Side-chain edits in a minibinder against an actinomycete SH3 domain protein

The target was a histone acetyltransferase Rv0428c-like SH3 domain-containing protein from Actinomycetes, and the sequence used may be just one domain of it. The site combined arginine-rich strands with neighbouring loops, one of them a run of prolines.

Target sequence: MRITGSDVGRRVSVRRVLEVGPEGRPVFGDVVGELLSWTDGRLAVRRRDGAVVEVDERALVAGKTVPPPPARRGRRRGAGGDG

Starting minibinder, 72 residues: SQEVVDEVENLIEDFLMNPGMSLRRFLRKMRRIVRHASKRTLKKALKLVEQFMFGFQVRRAARLLRRAIAAN

The predicted pose of the binder on its target:
């Protein structure tokens, strides 16, 4: 698990357990979005569509920061088209 | 190009938001988006897959992109 509360404000991708199925097999779900808060053992992640998904940190399996969404623009670094 | 990279990122988010999209459909859409992409663009897409996705899904999407890189 690679994210912490200090990542609030950053974009993250998170995998968590949604439920435990037959014979104890976990069912995972993933969510990507802005980490809005991490308090009282819960993360709040805002998806691109605006929905806020709350994740119990006890269900959290993995997390990582990802690049911020395109602010618009920009292909600056790879200037010169495909290649 | 950056437009292709942005489309890949949007597809990944769509896949994660939409429980009705199968991994197979996701991979088909990915292949279409990157069909004419340069090797450089494909490597950027591969980085996004590795940054956003987890587990088996990463391996499947990365394999698709690595094969496209090798063929380019």
């Amino acid at each position: 698990m690679r994210i912490t509360g200090s990542d609030v404000g950053r974009r993250v991708s998170v995998r968590r357990v949604l439920e435990v199925g037959p014979e104890g097999r976990p069912v995972f779900g993933d969510v990507v979005g802005e980490l809005l808060s991490w308090t009282d053992g819960r993360l709040a992640v805002r998806r691109r569509d605006g929905a806020v998904v709350e994740v119990d940190e006890r269900a959290l399996v993995a997390g990582k920061t990802v690049p911020p969404p395109p602010a618009r623009r920009g292909r600056r670094r790879g200037a010169g088209g495909d290649g | 190009s950056q437009e292709v990279v942005d489309e890949v990122e949007n597809l990944i988010e769509d896949f994660l938001m939409n429980p009705g999209m199968s991994l197979r459909r996701f991979l088909r859409k990915m292949r279409r988006i990157v069909r004419h992409a340069s090797k450089r663009t494909l490597k950027k897409a591969l980085k996004l897959v590795e940054q956003f996705m987890f587990g088996f899904q990463v391996r499947r999407a990365a394999r698709l992109l690595r094969r496209a890189i090798a063929a380019n």

Every structure and every effect on binding described here came from computation, not experiment.

In the starting model, the binder's first helix presented Glu9, Glu13 and Asp14 to the target's Arg11 and Arg48. Binder Phe52, in the third helix, and Phe54, in the following loop, lay against the target's strands. Each round was built on and compared with the best variant so far, called the working design.

Round 1 changed binder asparagine 10 to arginine, and predicted affinity increased. Asn10, in the first helix, had hydrogen bonded to target Arg48, whereas Arg10 lay against that residue, bringing two positive charges together. Binder Glu9 also gained contact with target Pro70. The added packing may have outweighed the repulsion, though the contacts did not clearly explain the gain. Arg10 was carried forward.

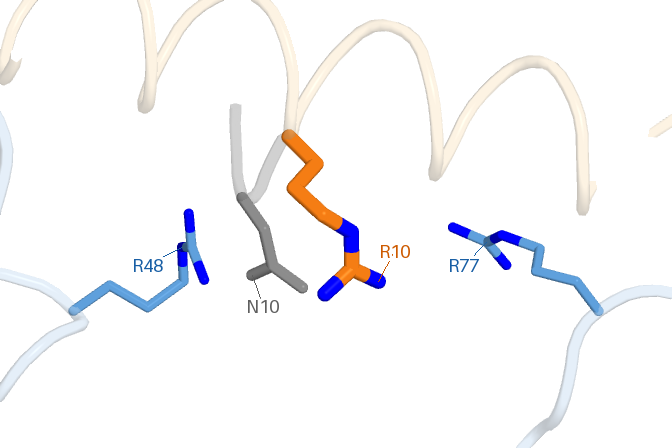
Binder asparagine 10 (gray) to arginine (orange), with target Arg48 and Arg77 in blue. Only one of the repeated predictions is pictured each time, with dashes for its possible hydrogen bonds; only those that persist from model to model count as bonds in the text.

Round 2 changed methionine 17 to phenylalanine and phenylalanine 54 to threonine. Predicted affinity decreased sharply. Met17, in the first helix, had rested on target Arg47, while Phe54 had covered target Ser13, Val14, Arg15, Asp30, Ala62 and Lys64. The variant could not be placed reliably on the target. Threonine was plausibly too small for that broad patch, but the two edits could not be judged separately, and neither was kept.

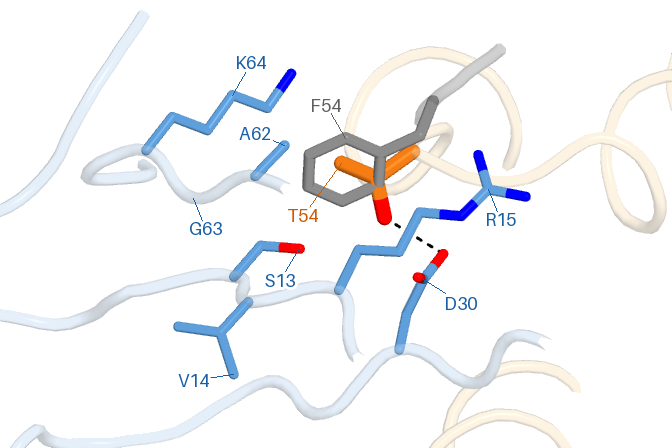
Phenylalanine 54 to threonine, with target Ser13, Val14, Arg15 and Lys64.

In round 3, arginine 10 to valine decreased predicted affinity. Where Arg10 had leaned on target Arg48, valine only grazed it. A short, nonpolar side chain offers neither arginine's reach nor asparagine's hydrogen bond, which probably accounted for the loss. The working design kept Arg10.

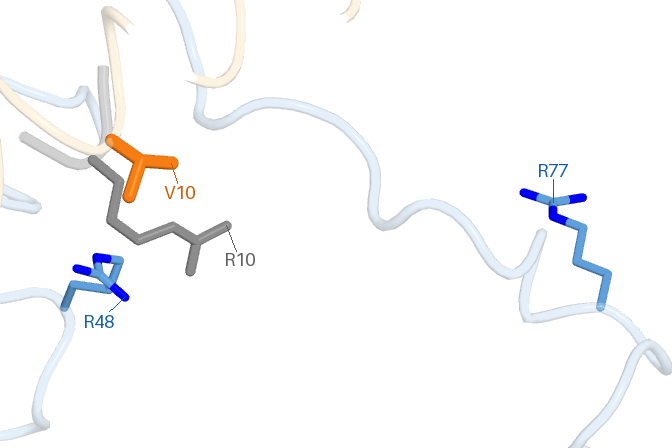
Arginine 10 to valine, beside target Arg48 and Arg77.

Round 4 tried phenylalanine 54 to leucine alone, and brought a large decrease in predicted affinity. No dependable bound arrangement emerged, so leucine's contacts were unknown. Since leucine is also hydrophobic, the result suggested that the patch around target Val14 and Ala62 needed the size and flat shape of the phenyl ring as well. Phe54 stayed.

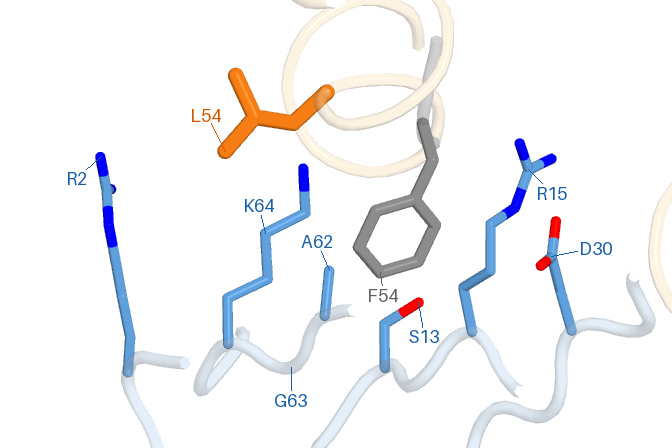
Phenylalanine 54 to leucine, overlaid on the earlier design's pose, with target Ser13, Arg15, Ala62 and Lys64.

Round 5, glutamate 3 to glutamine, left predicted affinity about the same. Neither side chain held a lasting contact with the target from this position early in the first helix, so removing the charge apparently mattered little. The edit was not retained.

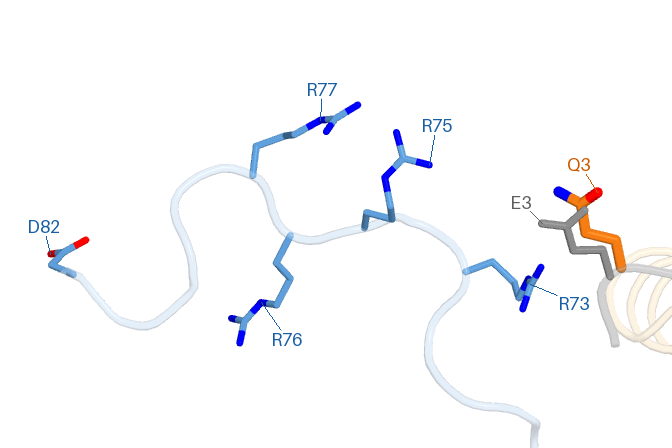
Glutamate 3 to glutamine, with target Arg73, Arg75, Arg76 and Arg77.

Round 6 paired methionine 17 to tyrosine with glutamine 57 to valine, and predicted affinity decreased steeply. Met17 had contacted target Arg47, and Gln57, in the fourth helix, had brushed target Arg15 and Asp30. The new complex was too uncertain to interpret. Either a rigid ring at 17 or a branched, nonpolar residue near those charges could have been responsible. Both edits were dropped.

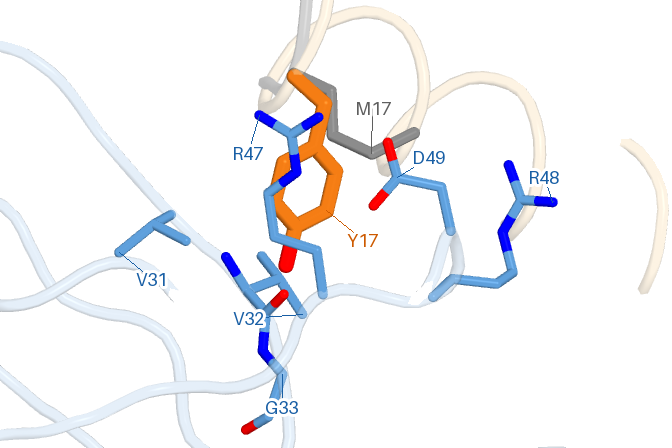
Methionine 17 to tyrosine, overlaid on the earlier design's pose, near target Val32, Arg47 and Asp49.

Round 7 changed phenylalanine 52 to aspartate, which greatly decreased predicted affinity. Phe52 had nestled among target Arg11, Val32, Val66 and Pro67, with its backbone hydrogen bonded to target Ser13. The variant had no trustworthy placement. Even with an arginine nearby, a small charged group was probably a poor substitute for a ring on this mostly nonpolar surface. Phe52 remained.

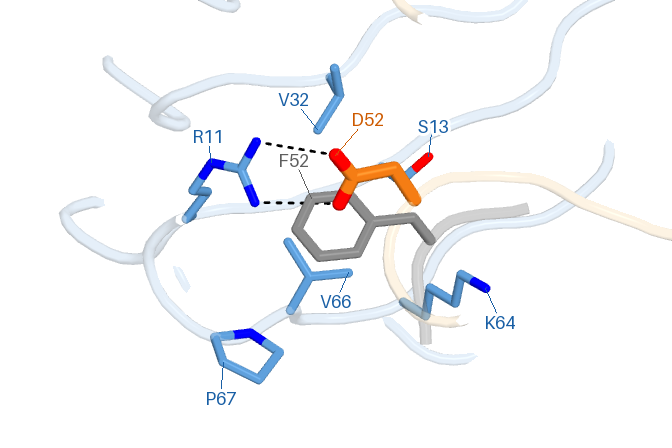
Phenylalanine 52 to aspartate, among target Arg11, Val32, Val66 and Pro67.

Round 8 changed glutamate 9 to glutamine and returned arginine 10 to asparagine. Predicted affinity increased. Position 9 traded its salt bridge with target Arg11 for a hydrogen bond to the backbone of target Pro68, staying against Pro70. Asn10 regained its hydrogen bond to target Arg48 and also met Pro70. Elsewhere, binder Phe54 reached target Gly63, and binder Phe52 lost contact with target Arg11.

This became the working design. It differed from the start only at position 9, so its advantage over the start belonged to glutamine. A likely reason was that an amide can donate a hydrogen bond to a proline's backbone carbonyl, which a carboxylate cannot do.

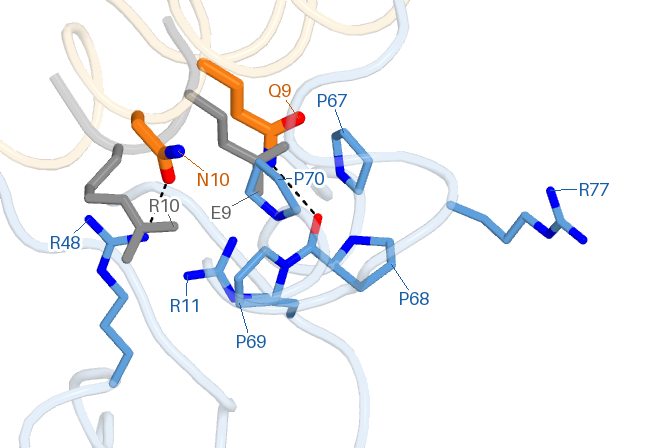
Glutamate 9 to glutamine and arginine 10 to asparagine, with target Arg11, Arg48, Pro68 and Pro70.

Round 9 combined glutamate 3 to phenylalanine with phenylalanine 54 to asparagine, and predicted affinity decreased. Phe3 made only glancing contact with target Arg75. Asn54 touched target Arg15 and hydrogen bonded to Lys64 but left the rest of the patch, and binder Glu13 stopped packing against target Arg48. The new polar bond seemed to be incomplete compensation for the ring. Neither edit was kept.

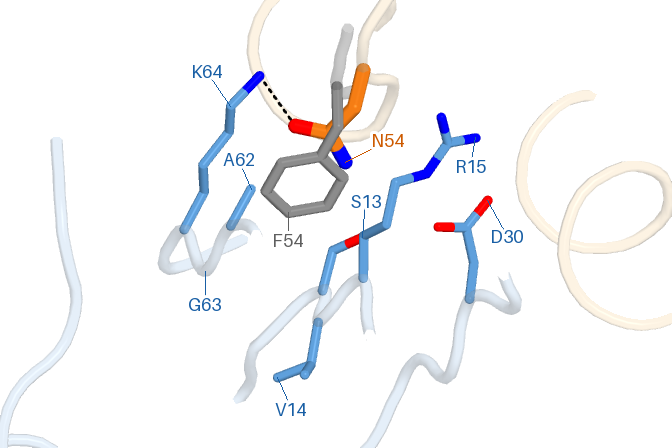
Phenylalanine 54 to asparagine, with target Arg15, Ala62, Gly63 and Lys64.

In round 10, methionine 17 to asparagine and valine 58 to glutamine together increased predicted affinity. Asn17 preserved the contact with target Arg47, and also lay against target Val32 and hydrogen bonded to its backbone. Gln58, in the fourth helix, just reached target Lys64, where valine had made no consistent contact. Binder Glu13 shifted its packing from target Arg48 to Val32, and binder Phe54 lost target Asp30. The backbone bond looked the likelier source of the gain, although neither edit was tested alone. Both entered the working design.

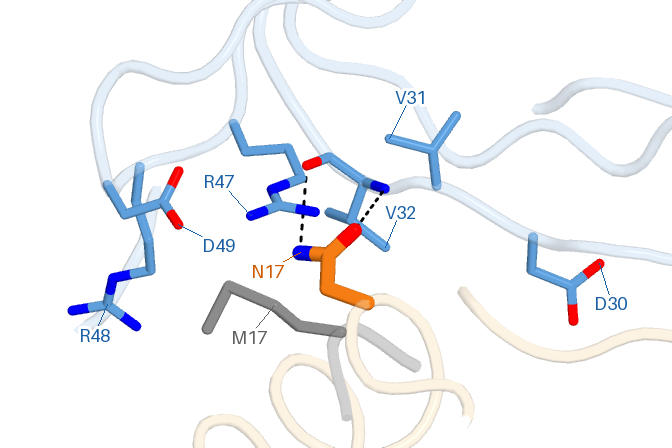
Methionine 17 to asparagine, with target Val31, Val32 and Arg47.

Round 11 changed glutamine 9 to arginine and asparagine 17 to glutamate. A large decrease in predicted affinity followed. Arg9 hydrogen bonded to the backbone of target Pro67 as well as Pro68, but put its positive charge near target Arg11. Glu17 still touched target Arg47 but lost the bond and packing with Val32. Repulsion at one position and a missing donor at the other may both have contributed, and the pair was discarded.

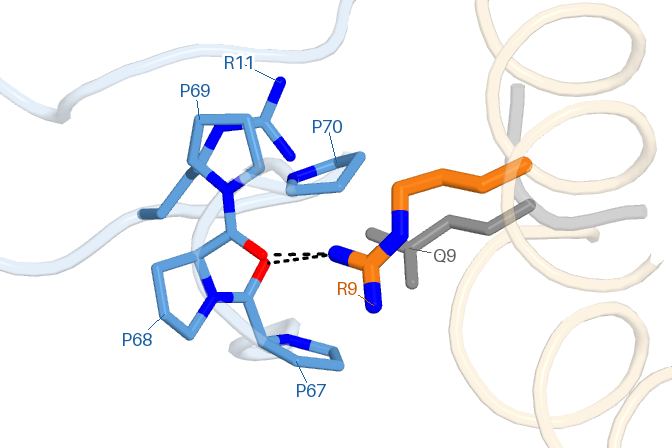
Glutamine 9 to arginine, with target Arg11 and Pro67 through Pro70.

With leucine 48 to isoleucine and phenylalanine 54 to proline in round 12, predicted affinity decreased markedly. Binder position 48, in the third helix, lost its faint contact with target Pro67. Pro54 retained only target Arg15 out of the whole strand patch. That loss, perhaps along with proline's constraint on the loop, seemed the more probable cause. The working design was unchanged.

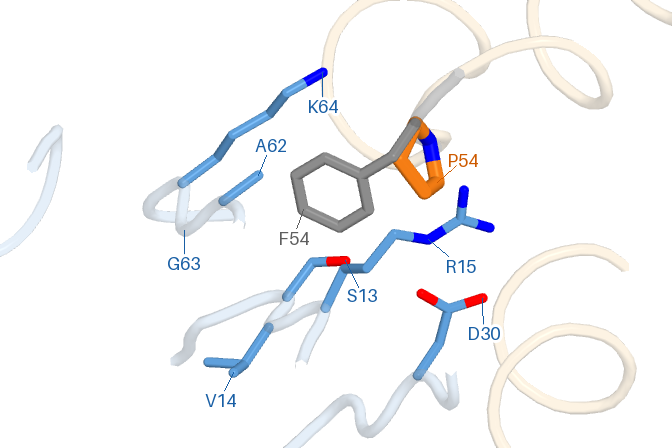
Phenylalanine 54 to proline, with target Ser13, Val14, Arg15 and Ala62.

Round 13 changed asparagine 10 to glutamine and phenylalanine 52 to glycine, and predicted affinity decreased strongly. Gln10 still hydrogen bonded to target Arg48 but left Pro70. Gly52 kept the backbone bond to target Ser13, with no side chain to cover Val32, Val66 and Pro67. Binder Glu13 also lost its salt bridge to target Arg48. New contacts from binder Gln9 and Leu48 to target Pro67 evidently did not make up for these losses, and neither edit was kept.

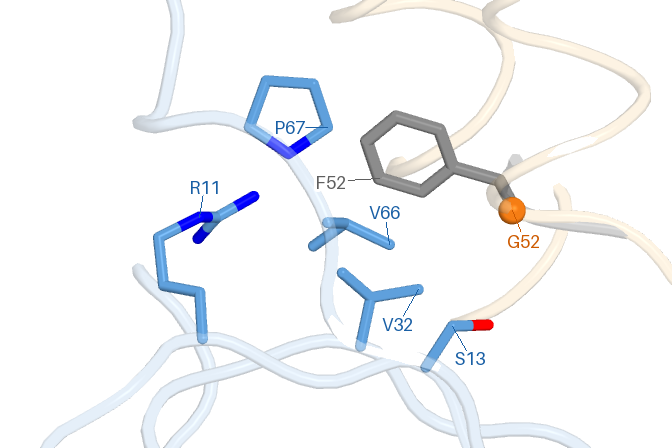
Phenylalanine 52 to glycine, with target Ser13, Val32, Val66 and Pro67.

Round 14 introduced asparagine 17 to phenylalanine and glutamine 51 to isoleucine. Predicted affinity was essentially unchanged. Phe17 left target Val32 and spread over Arg47, Arg48 and Asp49, while position 51, in the third helix, moved from target Pro67 to Val66. Target Arg48 lost both its hydrogen bond with binder Asn10 and its salt bridge with binder Glu13. Broader packing may have roughly offset the lost polar bonds. The edits were not carried forward.

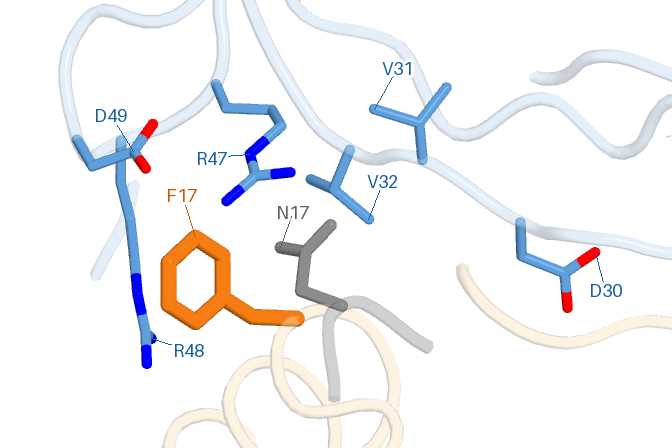
Asparagine 17 to phenylalanine, with target Val32, Arg47, Arg48 and Asp49.

In round 15, glutamine 9 to tyrosine and asparagine 17 to tryptophan sharply decreased predicted affinity. Tyr9 lay along target Pro67 through Pro70 and hydrogen bonded to Arg11 and the Pro67 backbone. Trp17 covered target Arg47 through Asp49 and hydrogen bonded to Asp49. These extensive contacts did not readily explain the result, although the backbone bonds to target Pro68 and Val32 were gone and binder Asn10 had left Pro70. The working design kept both amides.

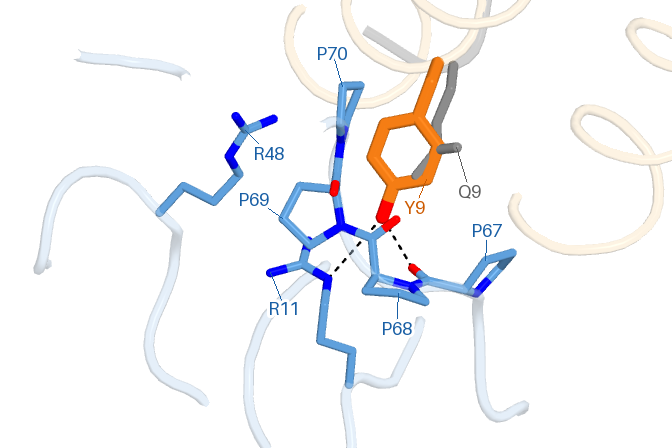
Glutamine 9 to tyrosine, with target Arg11, Arg48 and Pro67 through Pro70.

Round 16 changed glutamine 9 to methionine, with no appreciable change in predicted affinity. Methionine gave up the bond to the target Pro68 backbone and rested against Pro67, Pro69 and Pro70. Flexible, nonpolar contact with the proline rings appeared to be about as useful as the hydrogen bond. Gln9 stayed in place.

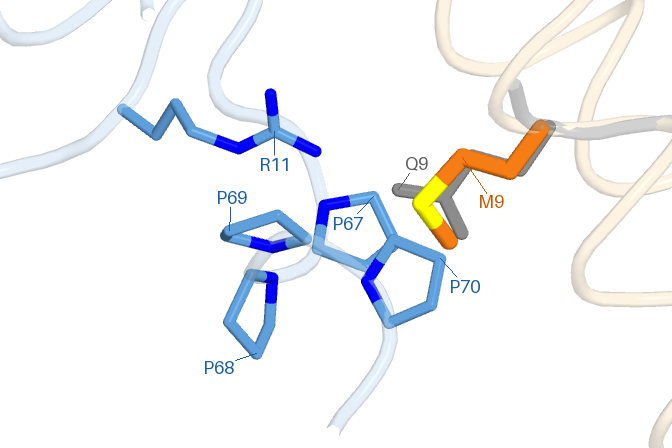
Glutamine 9 to methionine, with target Arg11 and Pro67 through Pro70.

Round 17 changed glutamate 13 to tryptophan and glutamine 51 to phenylalanine, and predicted affinity decreased heavily. Glu13 had formed salt bridges with target Arg11 and Arg48. Trp13 touched both, along with target Val32, Gly33 and Pro69, but could not balance their charge. Phe51 contacted target Pro67 as glutamine had, which made the lost salt bridges the more plausible cause. Both edits were set aside.

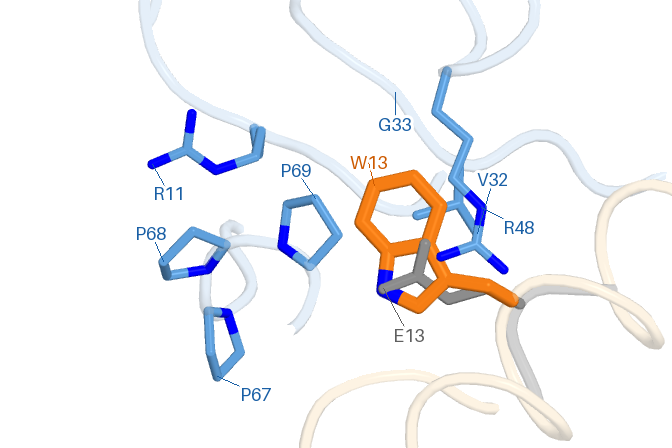
Glutamate 13 to tryptophan, with target Arg11, Val32, Gly33 and Arg48.

Round 18 paired leucine 16 to lysine with phenylalanine 54 to tryptophan. The decrease in predicted affinity was large. Lys16, in the first helix, kept leucine's contacts with target Asp30 and Val32 and added a salt bridge to Asp30, but sat close to the positive charge of target Arg15. Trp54 touched the same residues as Phe54. Repulsion, the cost of burying lysine or an awkward fit of the larger ring could each have mattered, and the contacts did not settle which. Neither edit was kept.

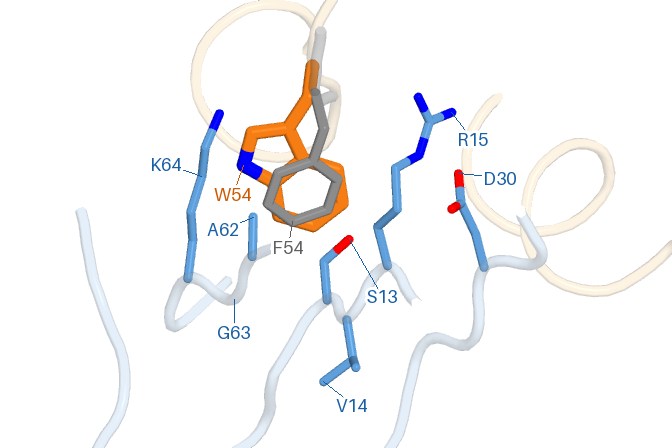
Phenylalanine 54 to tryptophan, with target Ser13, Arg15, Asp30 and Lys64.

The best design overall was the one from round 10, with far higher predicted affinity than the start. Its net edits were glutamate 9 to glutamine, methionine 17 to asparagine and valine 58 to glutamine. Its confidently modelled interface also showed binder Gln57 hydrogen bonded to target Arg15 and binder Glu3 in a salt bridge with target Arg73, a contact that had not been steady in earlier models.

Final sequence: SQEVVDEVQNLIEDFLNNPGMSLRRFLRKMRRIVRHASKRTLKKALKLVEQFMFGFQQRRAARLLRRAIAAN

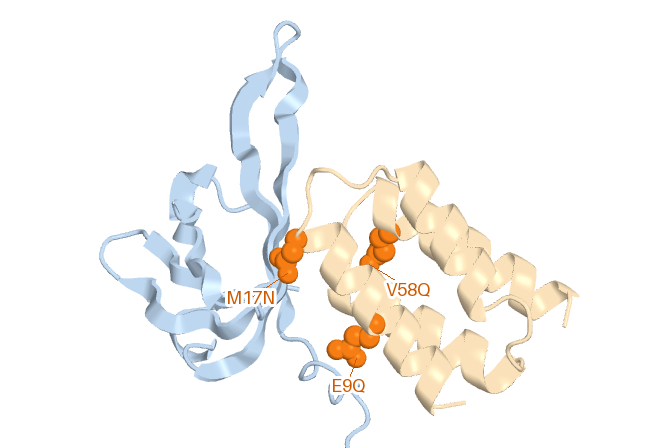
The whole final complex, with the target in pale blue, the binder in pale orange and side chains that differ from the start as orange spheres.

Taken together, the predictions favored phenylalanine at binder position 52, over target Val32, Val66 and Pro67, and at position 54, over the strand patch around target Val14 and Ala62. Backbone hydrogen bonds tied this stretch of the binder to target Ser13 and Lys64. Along the first helix, they favored glutamate at 13 between target Arg11 and Arg48, leucine at 16, and asparagine at 17 to reach the target Val32 backbone, though these three were only edited alongside other positions. Position 9 suited glutamine or methionine against the target's prolines, and position 10 suited asparagine or arginine, which engaged target Arg48, better than valine.

The predictions disfavored every variant that replaced either phenylalanine. With the caution due to paired edits, they also argued against removing the acid at 13, placing positive charge at 9 or 16 beside the target's arginines, and putting bulky aromatics at both 9 and 17, however much extra surface those touched.